# Antibody substitutions against an Acetobacteraceae protein

Our target is a predicted outer membrane protein from Acetobacteraceae.

Target sequence: MQRRSIPLALAGAALVPVMAQAQGQSQGNSANTRAPGPGATPQAATPPANLAGTPPEQLAKMTHDAGAFSLATARMGVEKASNAEVKRFANFEVREQEGVAQAMKLAGHNFPEPQFGGQKYQTMQRLQSVSGEEFDRLFLQVQEQGHQELLNLTTAIAGSQAPVPDKITALLASDRIREHLIDIGTLQGRR

Starting antibody Fv, numbered sequentially along each chain: VH: EVKLEESGGGLVQPGGSMKLSCVASGFDFDNSFMNWVRQSPEKGLEWVAEILIFPTKSVTYYAESVKGRFTISSDKSKRSVYLQMNNLRAEDTGIYFCSLGFAGAEYWGQGTLVTVSS VL: QAVVTQESALTTSPGETVTLTCRSSTGAVTTKNFANWVQEKPDHLFTGLIGGTSNRFPGVPARFSGSLIGDKAALTITGAQTDDEAIYFCALVYSGTAVFGGGTKLTVL

Modelled complex:
Amino acid sequence: MQRRSIPLALAGAALVPVMAQAQGQSQGNSANTRAPGPGATPQAATPPANLAGTPPEQLAKMTHDAGAFSLATARMGVEKASNAEVKRFANFEVREQEGVAQAMKLAGHNFPEPQFGGQKYQTMQRLQSVSGEEFDRLFLQVQEQGHQELLNLTTAIAGSQAPVPDKITALLASDRIREHLIDIGTLQGRR
Amino acid sequence: EVKLEESGGGLVQPGGSMKLSCVASGFDFDNSFMNWVRQSPEKGLEWVAEILIFPTKSVTYYAESVKGRFTISSDKSKRSVYLQMNNLRAEDTGIYFCSLGFAGAEYWGQGTLVTVSS
Amino acid sequence: QAVVTQESALTTSPGETVTLTCRSSTGAVTTKNFANWVQEKPDHLFTGLIGGTSNRFPGVPARFSGSLIGDKAALTITGAQTDDEAIYFCALVYSGTAVFGGGTKLTVL
Repeated sequence: MQRRSIPLALAGAALVPVMAQAQGQSQGNSANTRAPGPGATPQAATPPANLAGTPPEQLAKMTHDAGAFSLATARMGVEKASNAEVKRFANFEVREQEGVAQAMKLAGHNFPEPQFGGQKYQTMQRLQSVSGEEFDRLFLQVQEQGHQELLNLTTAIAGSQAPVPDKITALLASDRIREHLIDIGTLQGRR
Repeated sequence: EVKLEESGGGLVQPGGSMKLSCVASGFDFDNSFMNWVRQSPEKGLEWVAEILIFPTKSVTYYAESVKGRFTISSDKSKRSVYLQMNNLRAEDTGIYFCSLGFAGAEYWGQGTLVTVSS
Repeated sequence: QAVVTQESALTTSPGETVTLTCRSSTGAVTTKNFANWVQEKPDHLFTGLIGGTSNRFPGVPARFSGSLIGDKAALTITGAQTDDEAIYFCALVYSGTAVFGGGTKLTVL
């Protein structure tokens, strides 16, 4: 925790964060398939409709699995990214996903490491098969997709009946996720 | 059950255009790998294009022989994948298959015939 | 451009073990080539068997296995059946693109 020297609202007045809206996507837990294989900003977004009513424990499991996938692909980015700023992003993502995983353990979760099947496994195959600028482009798309999924899940946790430690973790993680989505967009040459 | 049904093939003149369609069912269309693969007597099987269908933005790949002339795309609401083929050449003649999986590995449709001839 | 080479034809008998191979013109085949095996039966009925060198797809009989043998990818059919008579294609991935071999016609007498 950083010590607050001065809360200069004047310096932050131009930094109105763009609140990415949670988008409804079917992101069920598919780790059980044979081809086996998932806010940081104020709570402005409503959970996606496909997550409404999902039990908080299941949301936590889905968040764990989505985070593990984002971490696995970020580690590939550390090794393979060709653009220095993309590699820097990958390094931050590894550290931050490891931090979120630790926070979930402190909150009392002990989920097993997921096996990645289906499309997630095939995505890792494609990432392994490419290099250079093509790797960077695909990597950023994979990270963007994973961050949107995590934003939906953490937003759903924060609005659920989850235990307070889960809601705190989700709230803080959502803020980092939104910042990373901005960073990804910048690296892709967008806003 | 996975089902892939191609359509849109036929006879076309060199330099012409044609659009193939593949209607898909029995699997999660979002986050899937869809391909076009073609077969001809002269060249055998040839991978043509792949689309990774992401809810945010799809990613596409092309064989060198078709880059700039062919465009793979998808329509989630119709559960469909398309191949727009422009500036067709005689060597583009063949049976075009829609397939599911990384590099066309897993499920295949029955194919649609494209004949490029004057 | 890479060339993928397979035996043009092989003959086996029911109950025998047969191995089909897949060679790359660029050097040894490794797991980074993601060798895929696909079966073709009449009329253009394609079925995926093996992906990523050795991963059998759901529903594929256990007698089909994929591996690396020496510098090549291999499809082994342990206890061949008359129903296994087909053309078998391999594909190797290079820099994000797939290249198919010419196919092996397997005859089961």

All the structures and binding outcomes here are computed, and none comes from an experiment.

## CDR-H3 and CDR-L3

We begin with heavy-chain Phe102Leu, which ranks far lower than the starting design, our parent sequence. The CDR-H3 phenylalanine rests against the target's helical Gln122, Gln125 and Arg126, and its backbone hydrogen-bonds to Gln122. Leucine yields no reliable pose, suggesting that this surface needs a broad, flat ring.

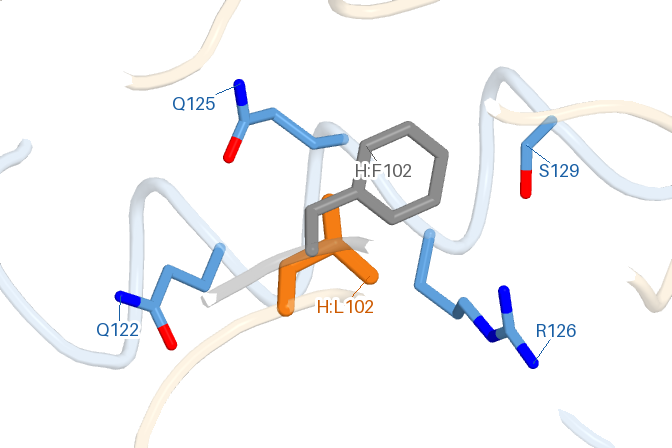
Heavy-chain Phe102Leu beside target Gln122, Gln125, Arg126 and Ser129, with the old side chain gray, the new orange and target residues blue. These views use one predicted model apiece and draw its polar contacts as dashes; a bond that most other predictions lack is treated as absent in the text.

With light-chain Ser95Ala, predicted affinity is essentially unchanged, so we keep the parent sequence. Although the pose shifts, either residue merely grazes target Ser129. The hydroxyl seems to contribute little.

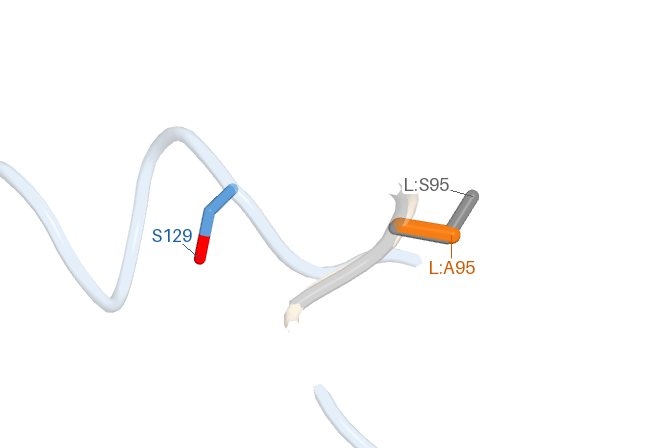
Light-chain Ser95Ala near target Ser129, with the old binder overlaid on the new pose.

Heavy-chain Glu106Tyr + light-chain Thr97Tyr ranks much lower. The original residues only brush target Gln122 and Arg126, respectively, yet the candidate cannot be placed with confidence. The added rings may crowd the interface, but we cannot separate their effects.

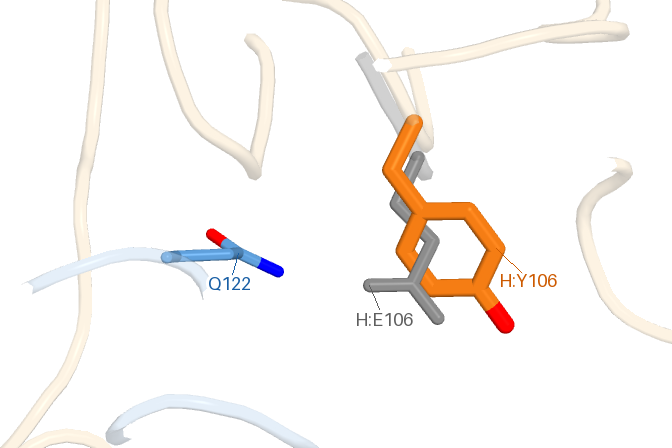
Heavy-chain Glu106Tyr near target Gln122.

With light-chain Thr97Gln, predicted affinity rises, and this candidate becomes the parent sequence. Threonine brushes target Arg126, while glutamine has no lasting contact at all, so the contacts leave this gain unexplained.

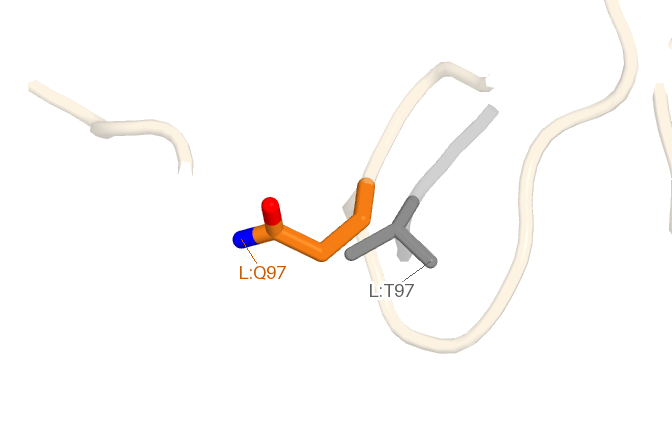
Light-chain Thr97Gln, with no target residue near enough to show.

## CDR-H2 and the residues facing the target's helices

Heavy-chain Ile53Val + Ser58Asp ranks about level, and the parent sequence stays. Neither original CDR-H2 residue keeps in touch with the target. Valine now just reaches target Gln119, and aspartate engages nothing, so little changes at the interface.

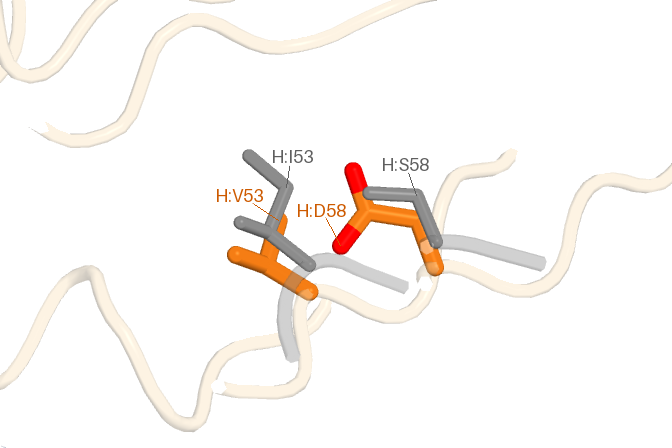
Heavy-chain Ile53Val + Ser58Asp, with no target residue near enough to show.

For heavy-chain Phe33Tyr + light-chain Phe34Asp, predicted affinity falls sharply. The heavy-chain ring lies against target Gln122, Thr123 and Arg126, and the light-chain ring against target Gln125, Gln128 and Ser129. No dependable pose survives. Burying a hydroxyl could be costly, as could trading a ring for a charge.

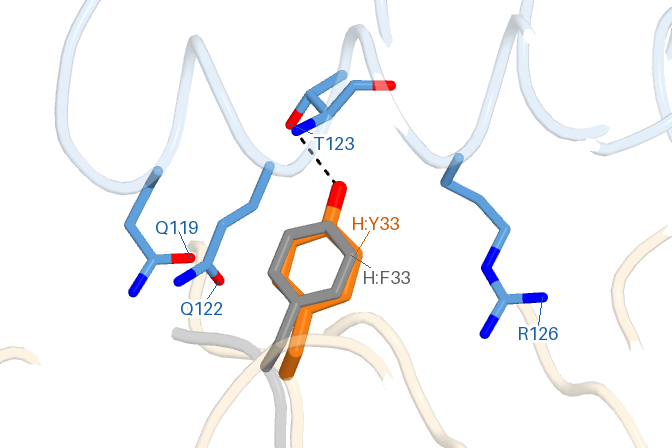
Heavy-chain Phe33Tyr among target Gln119, Gln122, Thr123 and Arg126.

Heavy-chain Phe33Arg also ranks far lower, with no convincing pose. Here we can point to one position. The substitution removes the CDR-H1 ring and probably brings a positive charge close to the target's own Arg126.

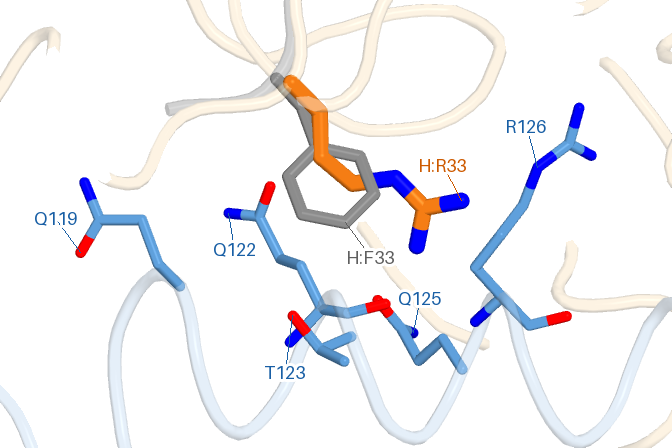
Heavy-chain Phe33Arg, overlaid on the earlier pose, with target Gln119, Gln122, Thr123, Gln125 and Arg126.

Now take heavy-chain Ser58Gly: predicted affinity is lower. Neither serine nor glycine holds a target contact, so any effect is presumably indirect. Elsewhere, heavy-chain Asn31 gains a hydrogen bond to target Gln145 and heavy-chain Tyr61 meets target Val130, while light-chain Phe34 leaves target Ser129. These exchanges offer no clear explanation.

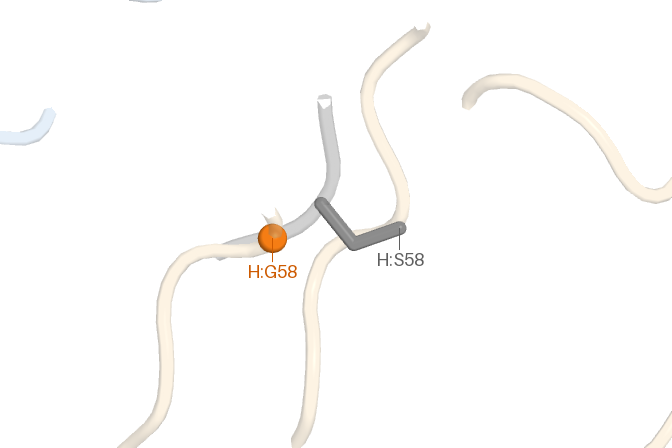
Heavy-chain Ser58Gly, with no target residue near enough to show.

Heavy-chain Leu52Glu + light-chain Ser95Asp ranks much lower. In the parent sequence, the leucine leans on target Arg126 and the serine skims target Ser129 and Glu134. You might expect glutamate to suit an arginine, but no reliable pose emerges. Lost hydrophobic packing, or repulsion between the new aspartate and target Glu134, could be responsible.

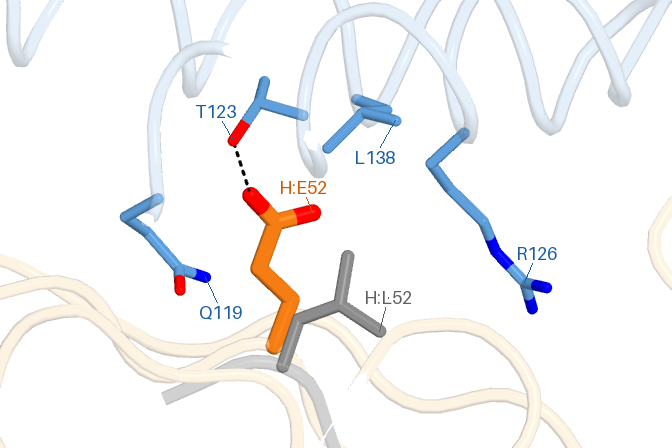
Heavy-chain Leu52Glu among target Gln119, Thr123, Arg126 and Leu138.

With heavy-chain Pro55Leu + Ser58Gly, predicted affinity rises substantially, giving us a new parent sequence. Proline touches only target Gln145, whereas leucine spreads across Gln141, Val142 and Gln145 on that helix. Glycine still contacts nothing. Heavy-chain Tyr61 gains a hydrogen bond to target Glu134, although heavy-chain Phe33 and Leu52 lose their packing against target Arg126, and heavy-chain Phe54 loses target Gln141.

Because Ser58Gly alone ranks lower, the comparison points to leucine, at least alongside this glycine. Its longer hydrophobic side chain plausibly covers more of the helix, and removing proline may let the loop settle differently.

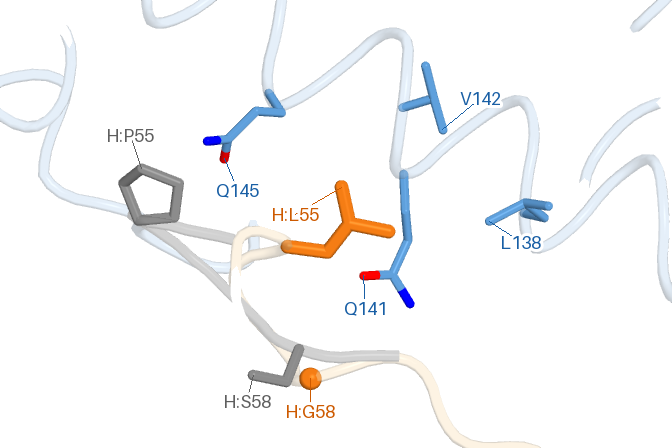
Heavy-chain Pro55Leu + Ser58Gly with target Leu138, Gln141, Val142 and Gln145, the old binder overlaid on the new pose.

Heavy-chain Phe102Glu + light-chain Val93Thr ranks far lower and has no trustworthy pose. The valine hardly reaches target Ser129, while the phenylalanine covers target Gln122, Gln125 and Arg126. Losing that ring fits what we saw with leucine, though this pair does not isolate it.

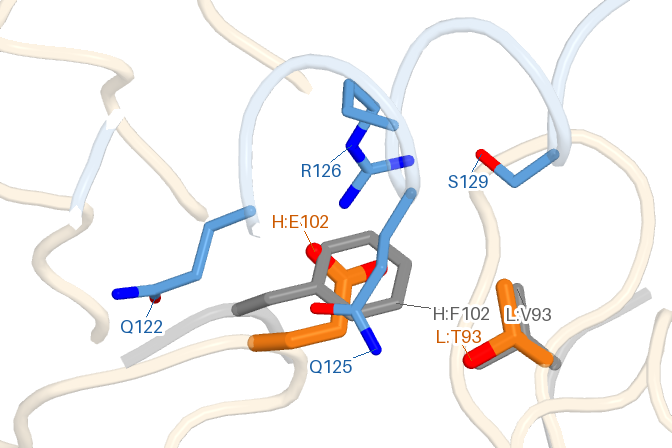
Heavy-chain Phe102Glu + light-chain Val93Thr, overlaid on the earlier pose, with target Gln122, Gln125, Arg126 and Ser129.

Predicted affinity is much lower with heavy-chain Phe33Lys. The ring in this parent sequence sits against target Gln122 and Thr123, and lysine leaves the pose unresolved. As with arginine, a flexible, positive side chain seems a poor replacement so near target Arg126.

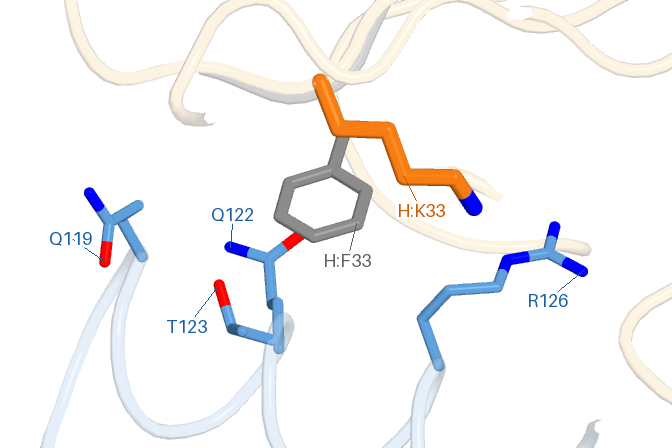
Heavy-chain Phe33Lys, overlaid on the earlier pose, with target Gln119, Gln122, Thr123 and Arg126.

## CDR-H1, CDR-L2 and the surrounding loops

Heavy-chain Asn31Asp + light-chain Arg56Phe ranks higher, and we carry both forward as the parent sequence. Asparagine only skims target Gln27 and Gln119, whereas aspartate nestles against Gln119 and hydrogen-bonds to it. In CDR-L2, arginine has no lasting contact, but phenylalanine lies against target Arg34 and makes a backbone-to-backbone hydrogen bond with target Gly37.

The pose shifts, too. Heavy-chain Lys57 leaves target Gln141, while heavy-chain Phe27 meets target Thr41, and heavy-chain Asp28 touches target Ala45 and bonds to the backbone of target Pro42. The antibody now holds a long target loop as well as the helices. Swapping a positive charge for a ring beside target Arg34 makes chemical sense, but neither substitution can take the credit alone.

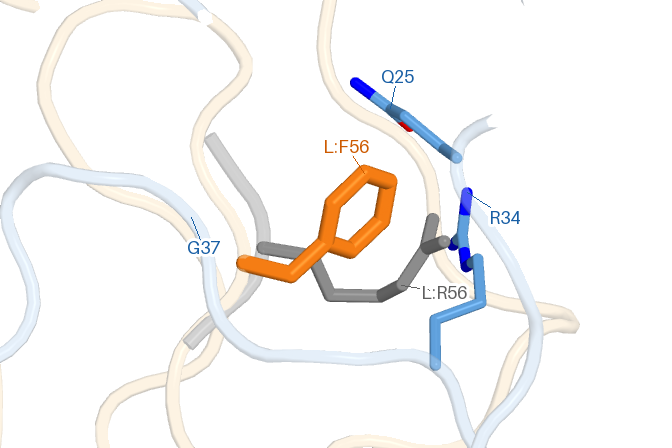
Light-chain Arg56Phe with target Gln25, Arg34 and Gly37, the old binder overlaid on the new pose.

Predicted affinity falls with heavy-chain Phe27Ser + light-chain Ser95Trp. Serine gives up the ring's contact with target Thr41 and only grazes target Pro42 and Gln43. Tryptophan, for all its size, just brushes target Ser129 and Ser131. Some packing appears elsewhere, but light-chain Ala62 loses target Asn32. A looser hold on the loop is one possible reading.

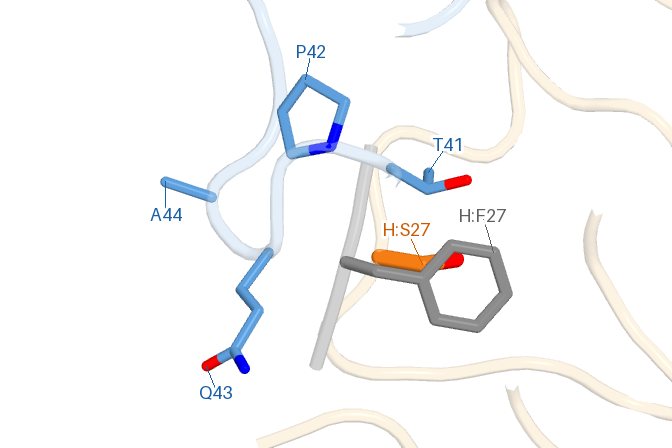
Heavy-chain Phe27Ser beside target Thr41, Pro42, Gln43 and Ala44.

Heavy-chain Gly101Arg + light-chain Phe57Trp ranks far lower. The glycine lightly touches target Thr41 and Gln122, where loop and helix meet, and the phenylalanine rests on target Ala40. No credible pose remains, perhaps because one or both larger side chains lack room.

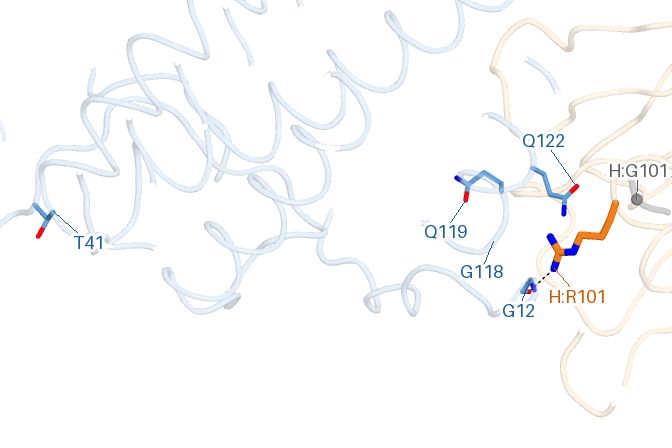
Heavy-chain Gly101Arg among target Gly12, Thr41, Gly118, Gln119 and Gln122.

With light-chain Gly52Leu, predicted affinity falls steeply. Glycine scarcely meets target Gln125, while leucine presses against target Tyr121 and Gln125. But the pose moves, and heavy-chain Phe27 and Asp28 lose their contacts with target Thr41, Pro42 and Ala45. The added bulk seems to buy helix packing at the expense of the loop.

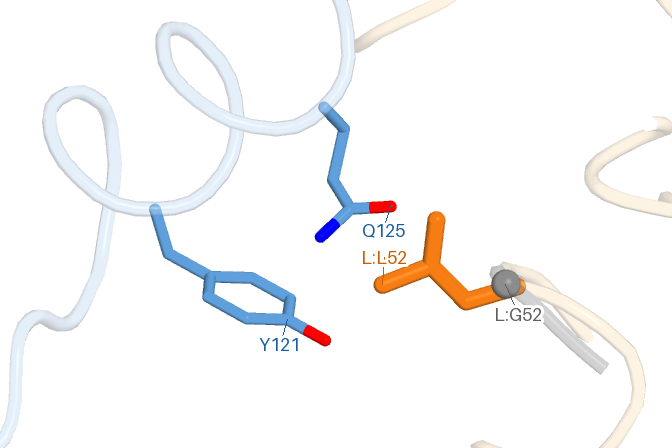
Light-chain Gly52Leu beside target Tyr121 and Gln125.

Heavy-chain Phe54Arg + light-chain Gly96Gln ranks much lower. Arginine forms a salt bridge with target Glu149 and lies against target Gln145, but the phenylalanine's packing with target Gln119 and its backbone bond to Gln145 disappear. Glutamine touches target Glu134, yet loses glycine's backbone hydrogen bonds to target Arg126 and Ser129. Light-chain Ser95 picks up a bond to Arg126, but the gains apparently cannot offset the losses.

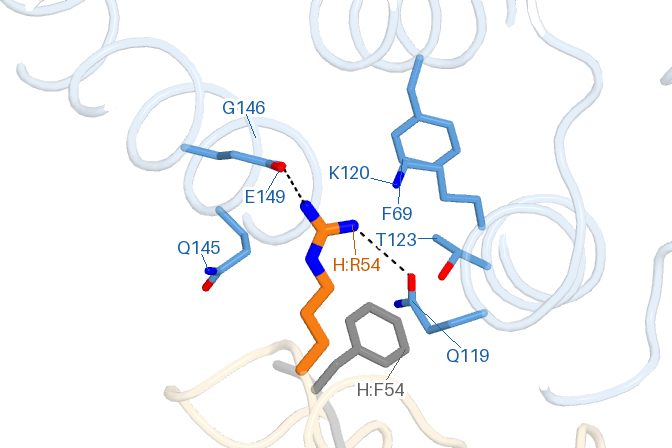
Heavy-chain Phe54Arg with target Phe69, Gln119, Lys120, Thr123, Gln145, Gly146 and Glu149.

## What the target wants

The best design overall carries heavy-chain Asn31Asp + Pro55Leu + Ser58Gly and light-chain Arg56Phe + Thr97Gln. It ranks far higher than the starting design, and its interface is predicted with confidence.

Final sequences: VH: EVKLEESGGGLVQPGGSMKLSCVASGFDFDDSFMNWVRQSPEKGLEWVAEILIFLTKGVTYYAESVKGRFTISSDKSKRSVYLQMNNLRAEDTGIYFCSLGFAGAEYWGQGTLVTVSS VL: QAVVTQESALTTSPGETVTLTCRSSTGAVTTKNFANWVQEKPDHLFTGLIGGTSNFFPGVPARFSGSLIGDKAALTITGAQTDDEAIYFCALVYSGQAVFGGGTKLTVL

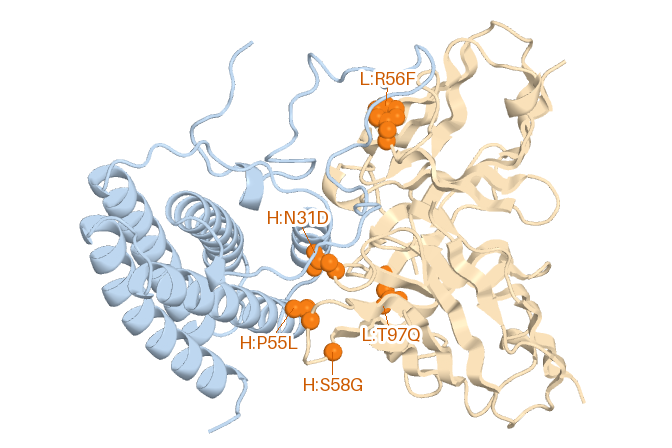
The final complex, with the target pale blue, the binder pale orange and side chains that differ from the start as orange spheres.

Around target Gln122 and Arg126, the predictions favor phenylalanine at heavy-chain 33 and 102, the positions where single substitutions argue most clearly for a ring. Light-chain Phe34 extends that aromatic surface, heavy-chain Glu50 supplies a salt bridge to target Arg126, and light-chain Gly96 adds backbone hydrogen bonds. At target Gln145, they favor a hydrophobic leucine at heavy-chain 55, tested alongside Gly58. Nearby, heavy-chain Phe54 and Asp31 engage target Gln119, and heavy-chain Tyr61 bonds to target Glu134.

They also favor holding the target's loop from Asn32 to Thr46, using rings at heavy-chain 27 and light-chain 56 and 57, and hydrogen bonds from heavy-chain Asp28 and Glu106. That advice rests on modelled contacts and paired substitutions, so it is less certain. Light-chain Gln97 is favored without an evident reason.

Finally, the predictions argue against positive charge at heavy-chain 33, losing the ring at heavy-chain 102, and adding bulk at light-chain 52. A new contact seems worthwhile only if the antibody keeps its hold on both the helices and the loop.